An arginine on one strand of the BrnT family toxin, a bacterial protein, lay against a loop of the 67-residue minibinder studied here. Every structure was computed, and every statement about binding is a prediction from a modelled interface, not a measurement.

Target: MEFEWDDDKAAANLRKHGVAFEDAVRVFFDPLAIREQDRVVDGEERWQIIGTIGGYTLLLVAHTTTDQNNGKELIRIISARKAEKIERRRYEAS

Starting binder: MTEEEIEELMDDFIDAFEDDDYAGTPEEERRAFITRFRNLTGNTDPALAERYFEQYLAEKAERARRQ

That arginine, target R39, belonged to a site spanning several strands and nearby helices, with the binder's first two helices laid across it. Each trial edited the best design so far, called the template.

## Trial 1: L9Y, E18I, Y22L, A23G

Binder L9 in helix 1 rested on target K85, I86 and R89, and loop residue Y22 on target R39. E18 and A23 had no lasting contact. With these edits, predicted affinity rose, and the variant became the template.

Y9 kept the same partners. L22 added target A62 and a backbone hydrogen bond to target R46, while the G23 backbone bonded to target R39. I18 stayed clear, and binder D12 left target K85. A smaller, more flexible loop may have settled closer, though no edit was isolated.

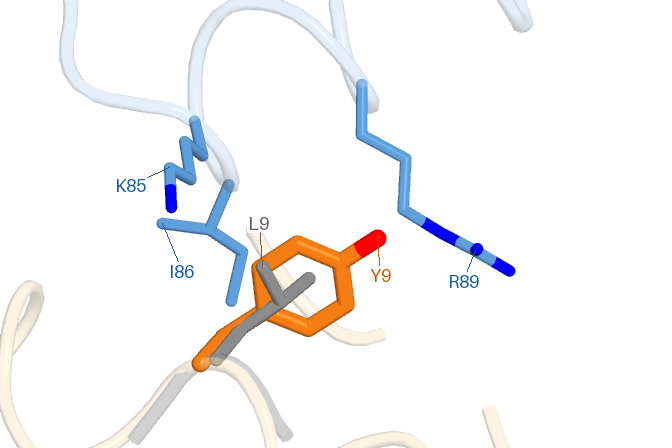
L9Y beside target K85, I86 and R89, with the old side chain gray, the new one orange and target residues blue. These views use one predicted model apiece and draw its polar contacts as dashes; the text counts only contacts that most of the models share.

## Trial 2: M1F, E5R, G23W, L40M

Binder M1 leaned on target R89, which E5 only grazed. G23 bonded to target R39, and L40 in helix 2 sat against target I86, E87 and R90. Predicted binding was far down against the template.

No reliable pose emerged. Tryptophan may have crowded the loop, and R5 may have repelled target R89.

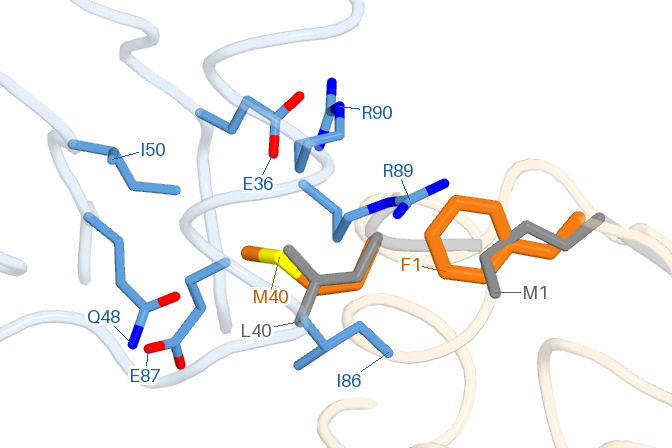
L40M and M1F with target residues including I86, E87, R89 and R90.

## Trial 3: G23A, R36Y, L40I

Binder G23 and L40 had the contacts just described, and R36 formed a salt bridge with target D38, near the like charges of target R39 and R81. The computed verdict was greatly reduced binding.

Y36 reached target Q48, L60 and E87, hydrogen bonding to the last. However, the salt bridge was gone, I40 retained only target I86, and both A23 and L22 lost target R39. Those losses probably outweighed the tyrosine's gains.

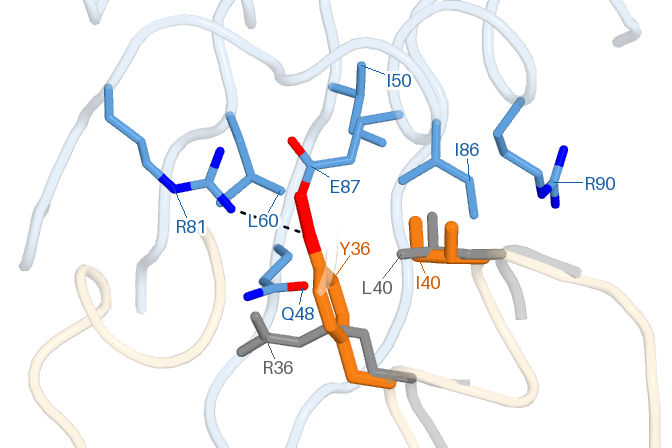
R36Y and L40I with target residues including Q48, L60, I86, E87 and R90.

## Trial 4: N39R

Binder N39 in helix 2 touched target E36 and made a backbone hydrogen bond to target R90. Predicted binding improved, and the edit was carried forward.

The arginine kept both and added a hydrogen bond to the backbone of target Q37, while binder D20 gained one to target Q48. A long, positive hydrogen-bond donor plausibly suited the acidic E36 and the neighbouring backbone.

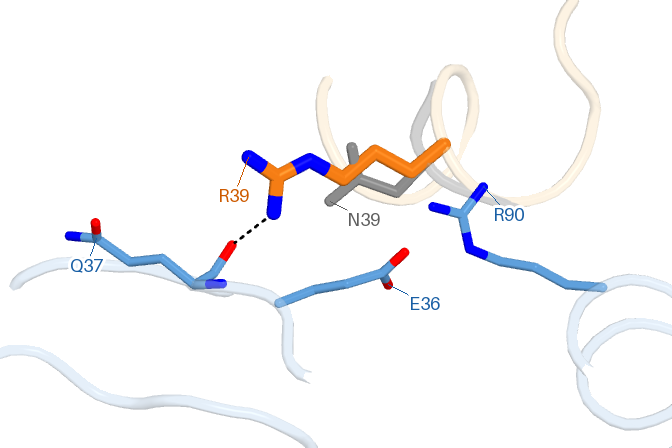
N39R beside target E36, Q37 and R90.

## Trial 5: K60A

Binder K60 in helix 3 had no regular contact with the target. The K60A variant was predicted to be better able to bind, and became the template.

A60 made no contact either, although binder F17 now rested on target R39. Alanine favors helices and may have steadied the fold, but the contacts offered no direct explanation.

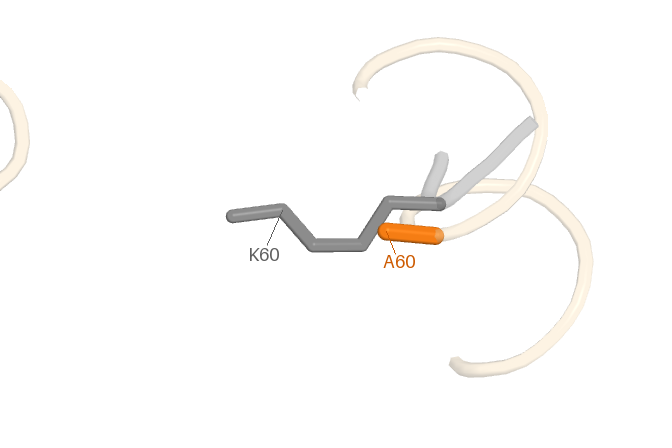
K60A, with no target residue close enough to draw.

## Trial 6: A16M, F17L, D19L, R39F

In helix 1, binder A16 brushed target R81 and E84, F17 lay on target R39, and D19 touched target K16 with a backbone hydrogen bond. Binder R39 engaged target E36 and Q37. The expected effect on affinity was strongly detrimental.

The pose shifted. M16 settled against target R81, E84 and E87, and F39 against target I34, R35, E36 and I50. Yet the bonds to target Q37 and K16 vanished, and L17 lost contact. New packing, and new salt bridges from binder E5 and D12, apparently could not compensate.

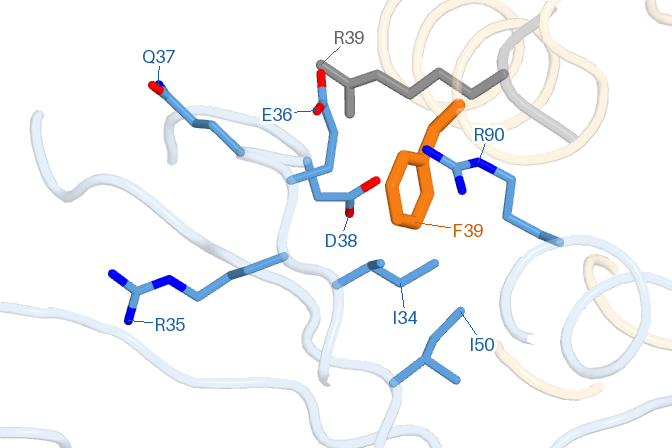
R39F with target residues including I34, R35, E36, Q37 and I50.

## Trial 7: R31Q, Q55R, E59R

Binder R31 in helix 2, and Q55 and E59 in helix 3, all lacked persistent target contacts. With these edits, modelled affinity rose, and all three entered the template.

The new side chains also stayed clear. Elsewhere, binder Y9, F13 and A16 gained packing on target R89, I86 and E84 respectively, while F17 loosened from target R39, D20 from Q48 and L22 from D38. Helix 1 may have reseated, but the contacts did not show why.

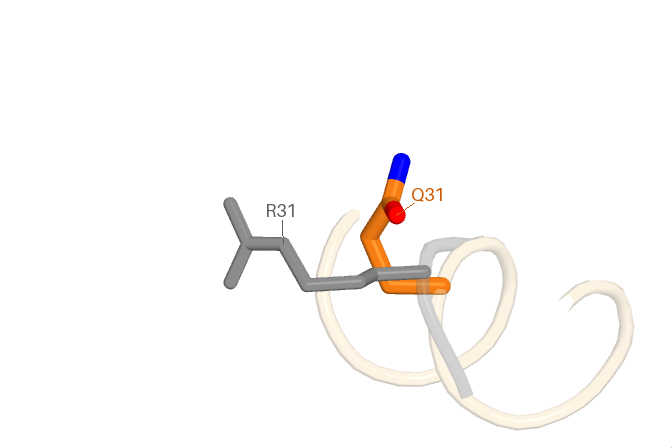
R31Q, with no target residue near enough to draw.

## Trial 8: Y9R, G23L, T41V

Binder Y9 covered target K85, I86 and R89, G23 bonded to target R39, and T41 skimmed target I86. Computed binding fell far below the template's.

The variant could not be placed with confidence. R9 would have put a positive charge beside target K85 and R89, and L23 added bulk to the loop; either could have contributed.

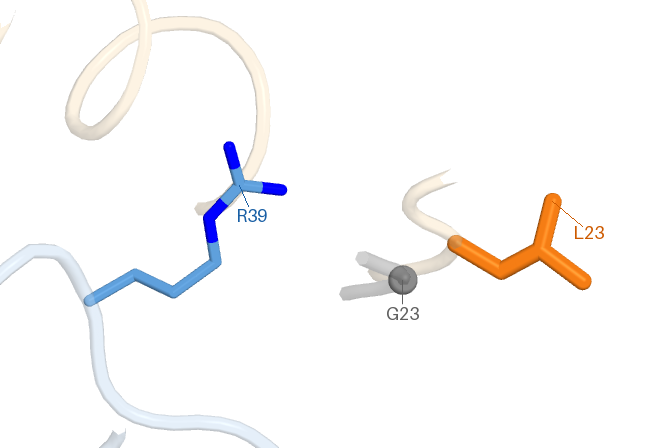
G23L laid onto the template's pose, beside target R39.

## Trial 9: L22K

Binder L22 nestled against target R39 and A62, its backbone bonded to target R46. The predicted verdict was reduced binding.

K22 only brushed the two arginines, and the hydrogen bond and A62 contact were lost. Lysine was probably repelled where leucine had supplied an uncharged, nonpolar surface.

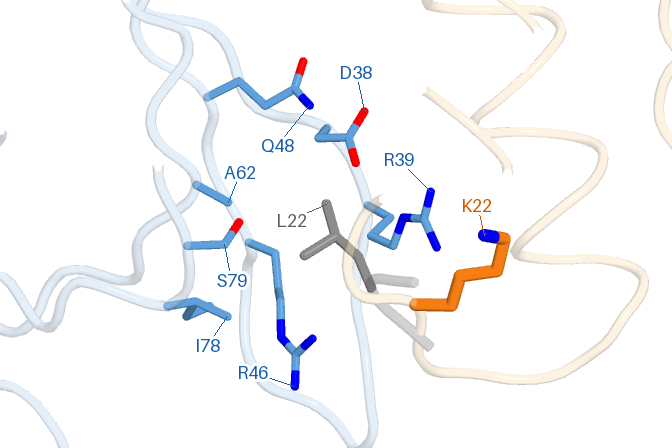
L22K with target residues including R39, R46 and A62.

## Trial 10: F13L, L22Q, E28I, R36L

Binder F13 rested on target I86, L22 on target R39 and A62, and E28 lightly on target V40 and V41. R36 paired with target D38. Modelled binding worsened sharply.

No dependable pose was found. Making position 22 polar and removing the salt bridge at 36 were both plausible costs, but could not be separated from the other edits.

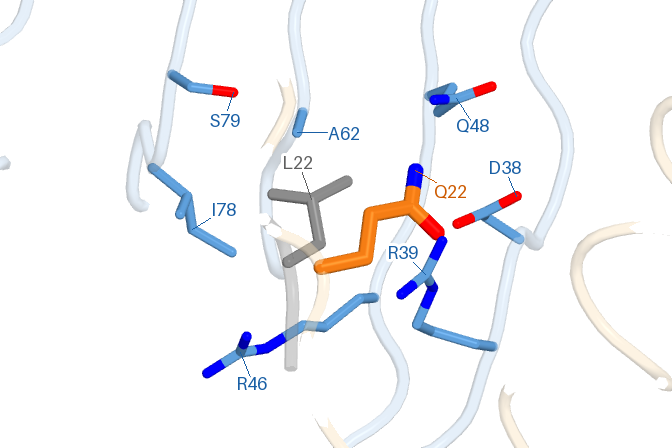
L22Q laid onto the template's pose, with target residues including R39, R46 and A62.

## Trial 11: F17L

Binder F17 in helix 1 made only a glancing contact with target R39. The F17L variant was predicted to be far less able to bind.

L17 had no stable contact. Binder L22 lost its packing on target R39 and A62, and its backbone bond moved from target R46 to R39. The aromatic ring probably helped position the loop, so a residue at the interface's edge could matter greatly. The same edit may have contributed in trial 6.

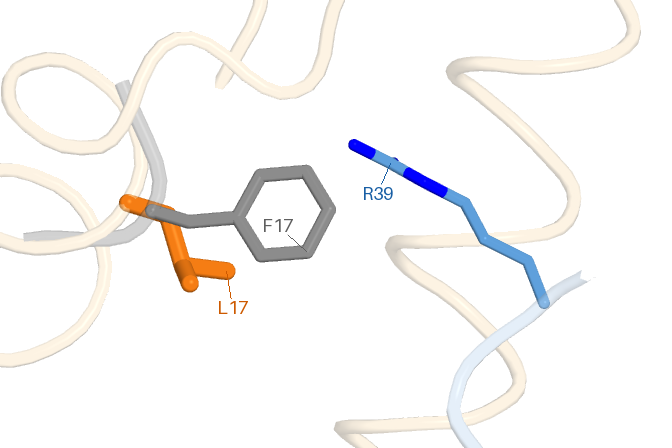
F17L beside target R39.

## Trial 12: Y9K, D20G, A32E, L40F

Binder Y9 and L40 both lay against the target helix around I86. D20 formed a salt bridge with target R81, and A32 touched target R39. The computed effect on affinity was severely detrimental.

The model gave no trustworthy pose. Possible causes included lysine facing a positive patch, glycine removing a salt bridge and weakening helix 1, and phenylalanine overfilling leucine's space.

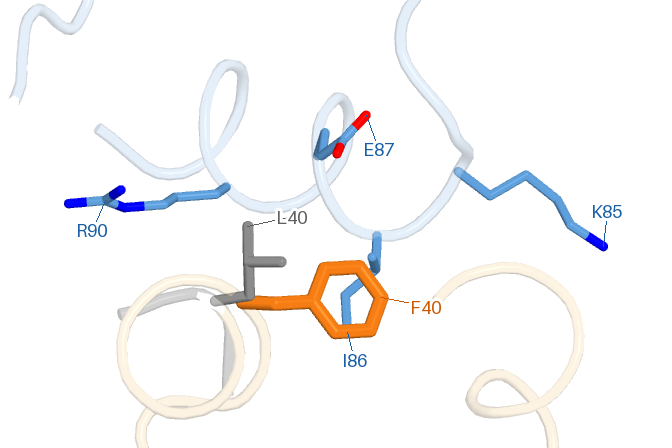
L40F laid onto the template's pose, with target K85, I86, E87 and R90.

## Trial 13: Y9W, D19Q, G23E, R36S

Binder Y9 covered target K85, I86 and R89, D19 and G23 made backbone bonds to target K16 and R39 respectively, and R36 paired with target D38. With these edits, predicted affinity fell steeply.

The pose was too uncertain to read. Alanine, tryptophan, leucine and glutamate at position 23 had now each accompanied a large drop, suggesting that the loop needed glycine, although other edits were always present.

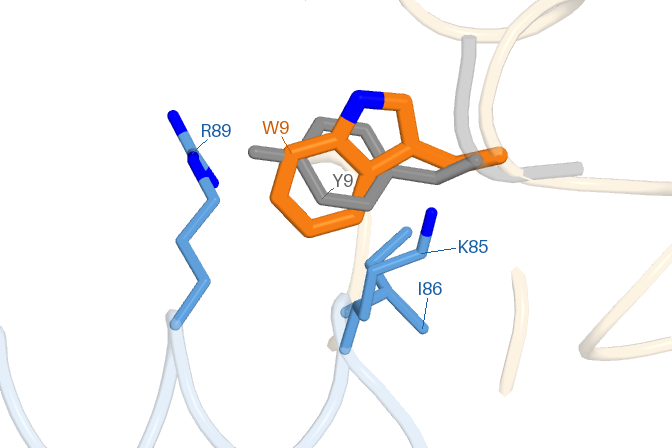
Y9W beside target K85, I86 and R89.

## Trial 14: R39K

In this template, binder R39 touched target E36 and R90, formed a salt bridge with E36, and hydrogen bonded to the Q37 backbone. Its own backbone bonded to R90. Predicted binding was down against the template.

K39 kept the E36 packing and the backbone bond to R90, but lost the rest. Charge alone seemed insufficient: arginine's broad guanidinium group probably spanned E36 and Q37 as lysine's amine could not.

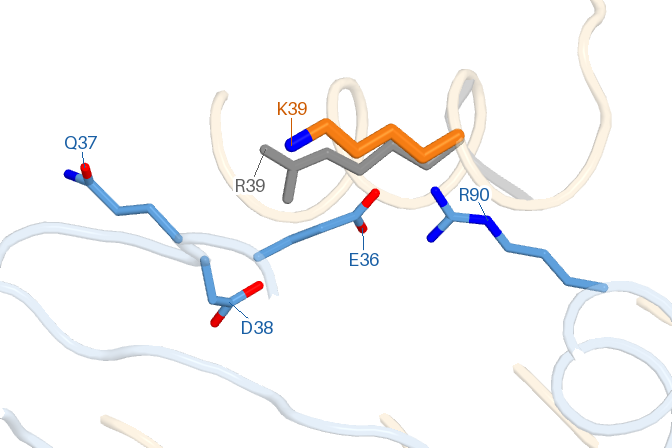
R39K with target E36, Q37, D38 and R90.

## Trial 15: A16L, D20N, G24Q

Binder A16 sat against target E84, D20 paired with target R81, and loop residue G24 grazed target V41. The modelled verdict was greatly reduced binding.

No convincing pose resulted. Asparagine removed the charge that complemented R81, and the larger residues at 16 and 24 may have lacked room.

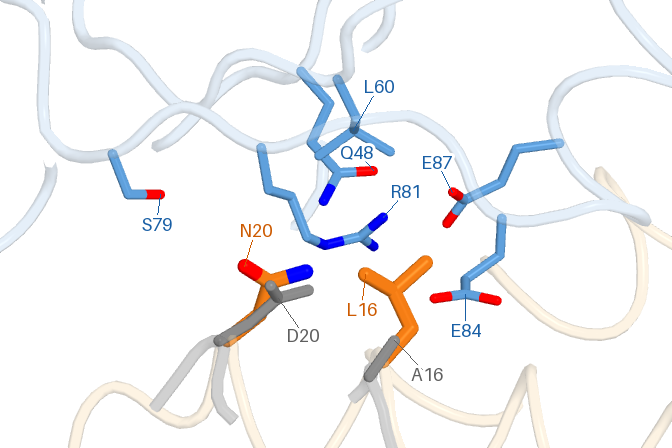
A16L and D20N laid onto the template's pose, with target residues including R81, E84 and E87.

## Trial 16: F13L, D20F, A32G

Binder F13 touched target I86, D20 bridged to target R81, and A32 met target R39. Predicted binding worsened.

L13 kept target I86 and added E84. F20 spread over target H17, L60, A62 and S79 through R81, and binder D19 gained a backbone bond to H17. However, G32 scarcely reached target D38 and R39. Broader packing may not have repaid the lost salt bridge and a glycine inside helix 2.

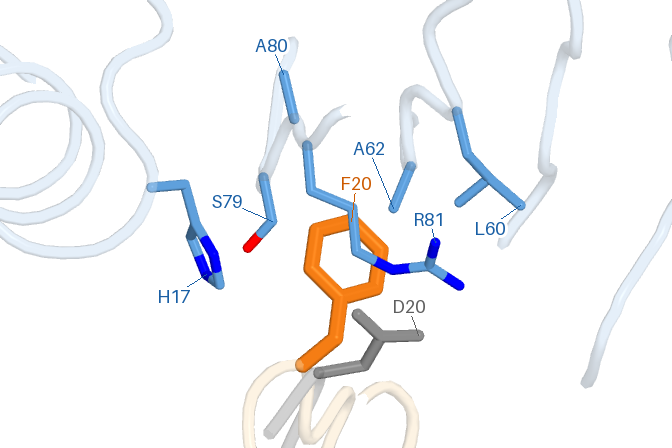
D20F with target H17, L60, A62, S79, A80 and R81.

## What the predictions favor

The best design was the template from trial 7, carrying L9Y, E18I, Y22L, A23G, R31Q, N39R, Q55R, E59R and K60A. Its interface was modelled with confidence, and it was predicted to bind far better than the start.

Final binder: MTEEEIEEYMDDFIDAFIDDDLGGTPEEERQAFITRFRRLTGNTDPALAERYFERYLARAAERARRQ

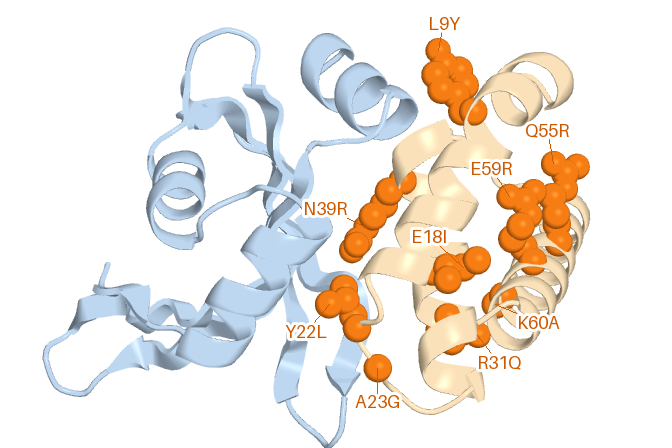
The final complex, with the target pale blue, the binder pale orange and side chains differing from the start as orange spheres.

Single edits gave the clearest preferences. The predictions favored arginine at binder position 39, facing target E36 and Q37, over asparagine or lysine. They favored nonpolar leucine over lysine at 22, against target R39 and A62, and phenylalanine over leucine at 17, apparently to support that loop. Away from the interface, alanine was preferred to lysine at 60.

Grouped edits pointed, less firmly, to glycine at binder position 23 and to uncharged Y9, F13 and L40 around target I86. They also favored keeping the salt bridges from binder D20 to target R81 and from binder R36 to target D38, with small alanines at 16 and 32. The changes to avoid, by these predictions, were positive charges at 9 or 22, added bulk at 23, and trading salt bridges or hydrogen bonds for larger hydrophobic contacts.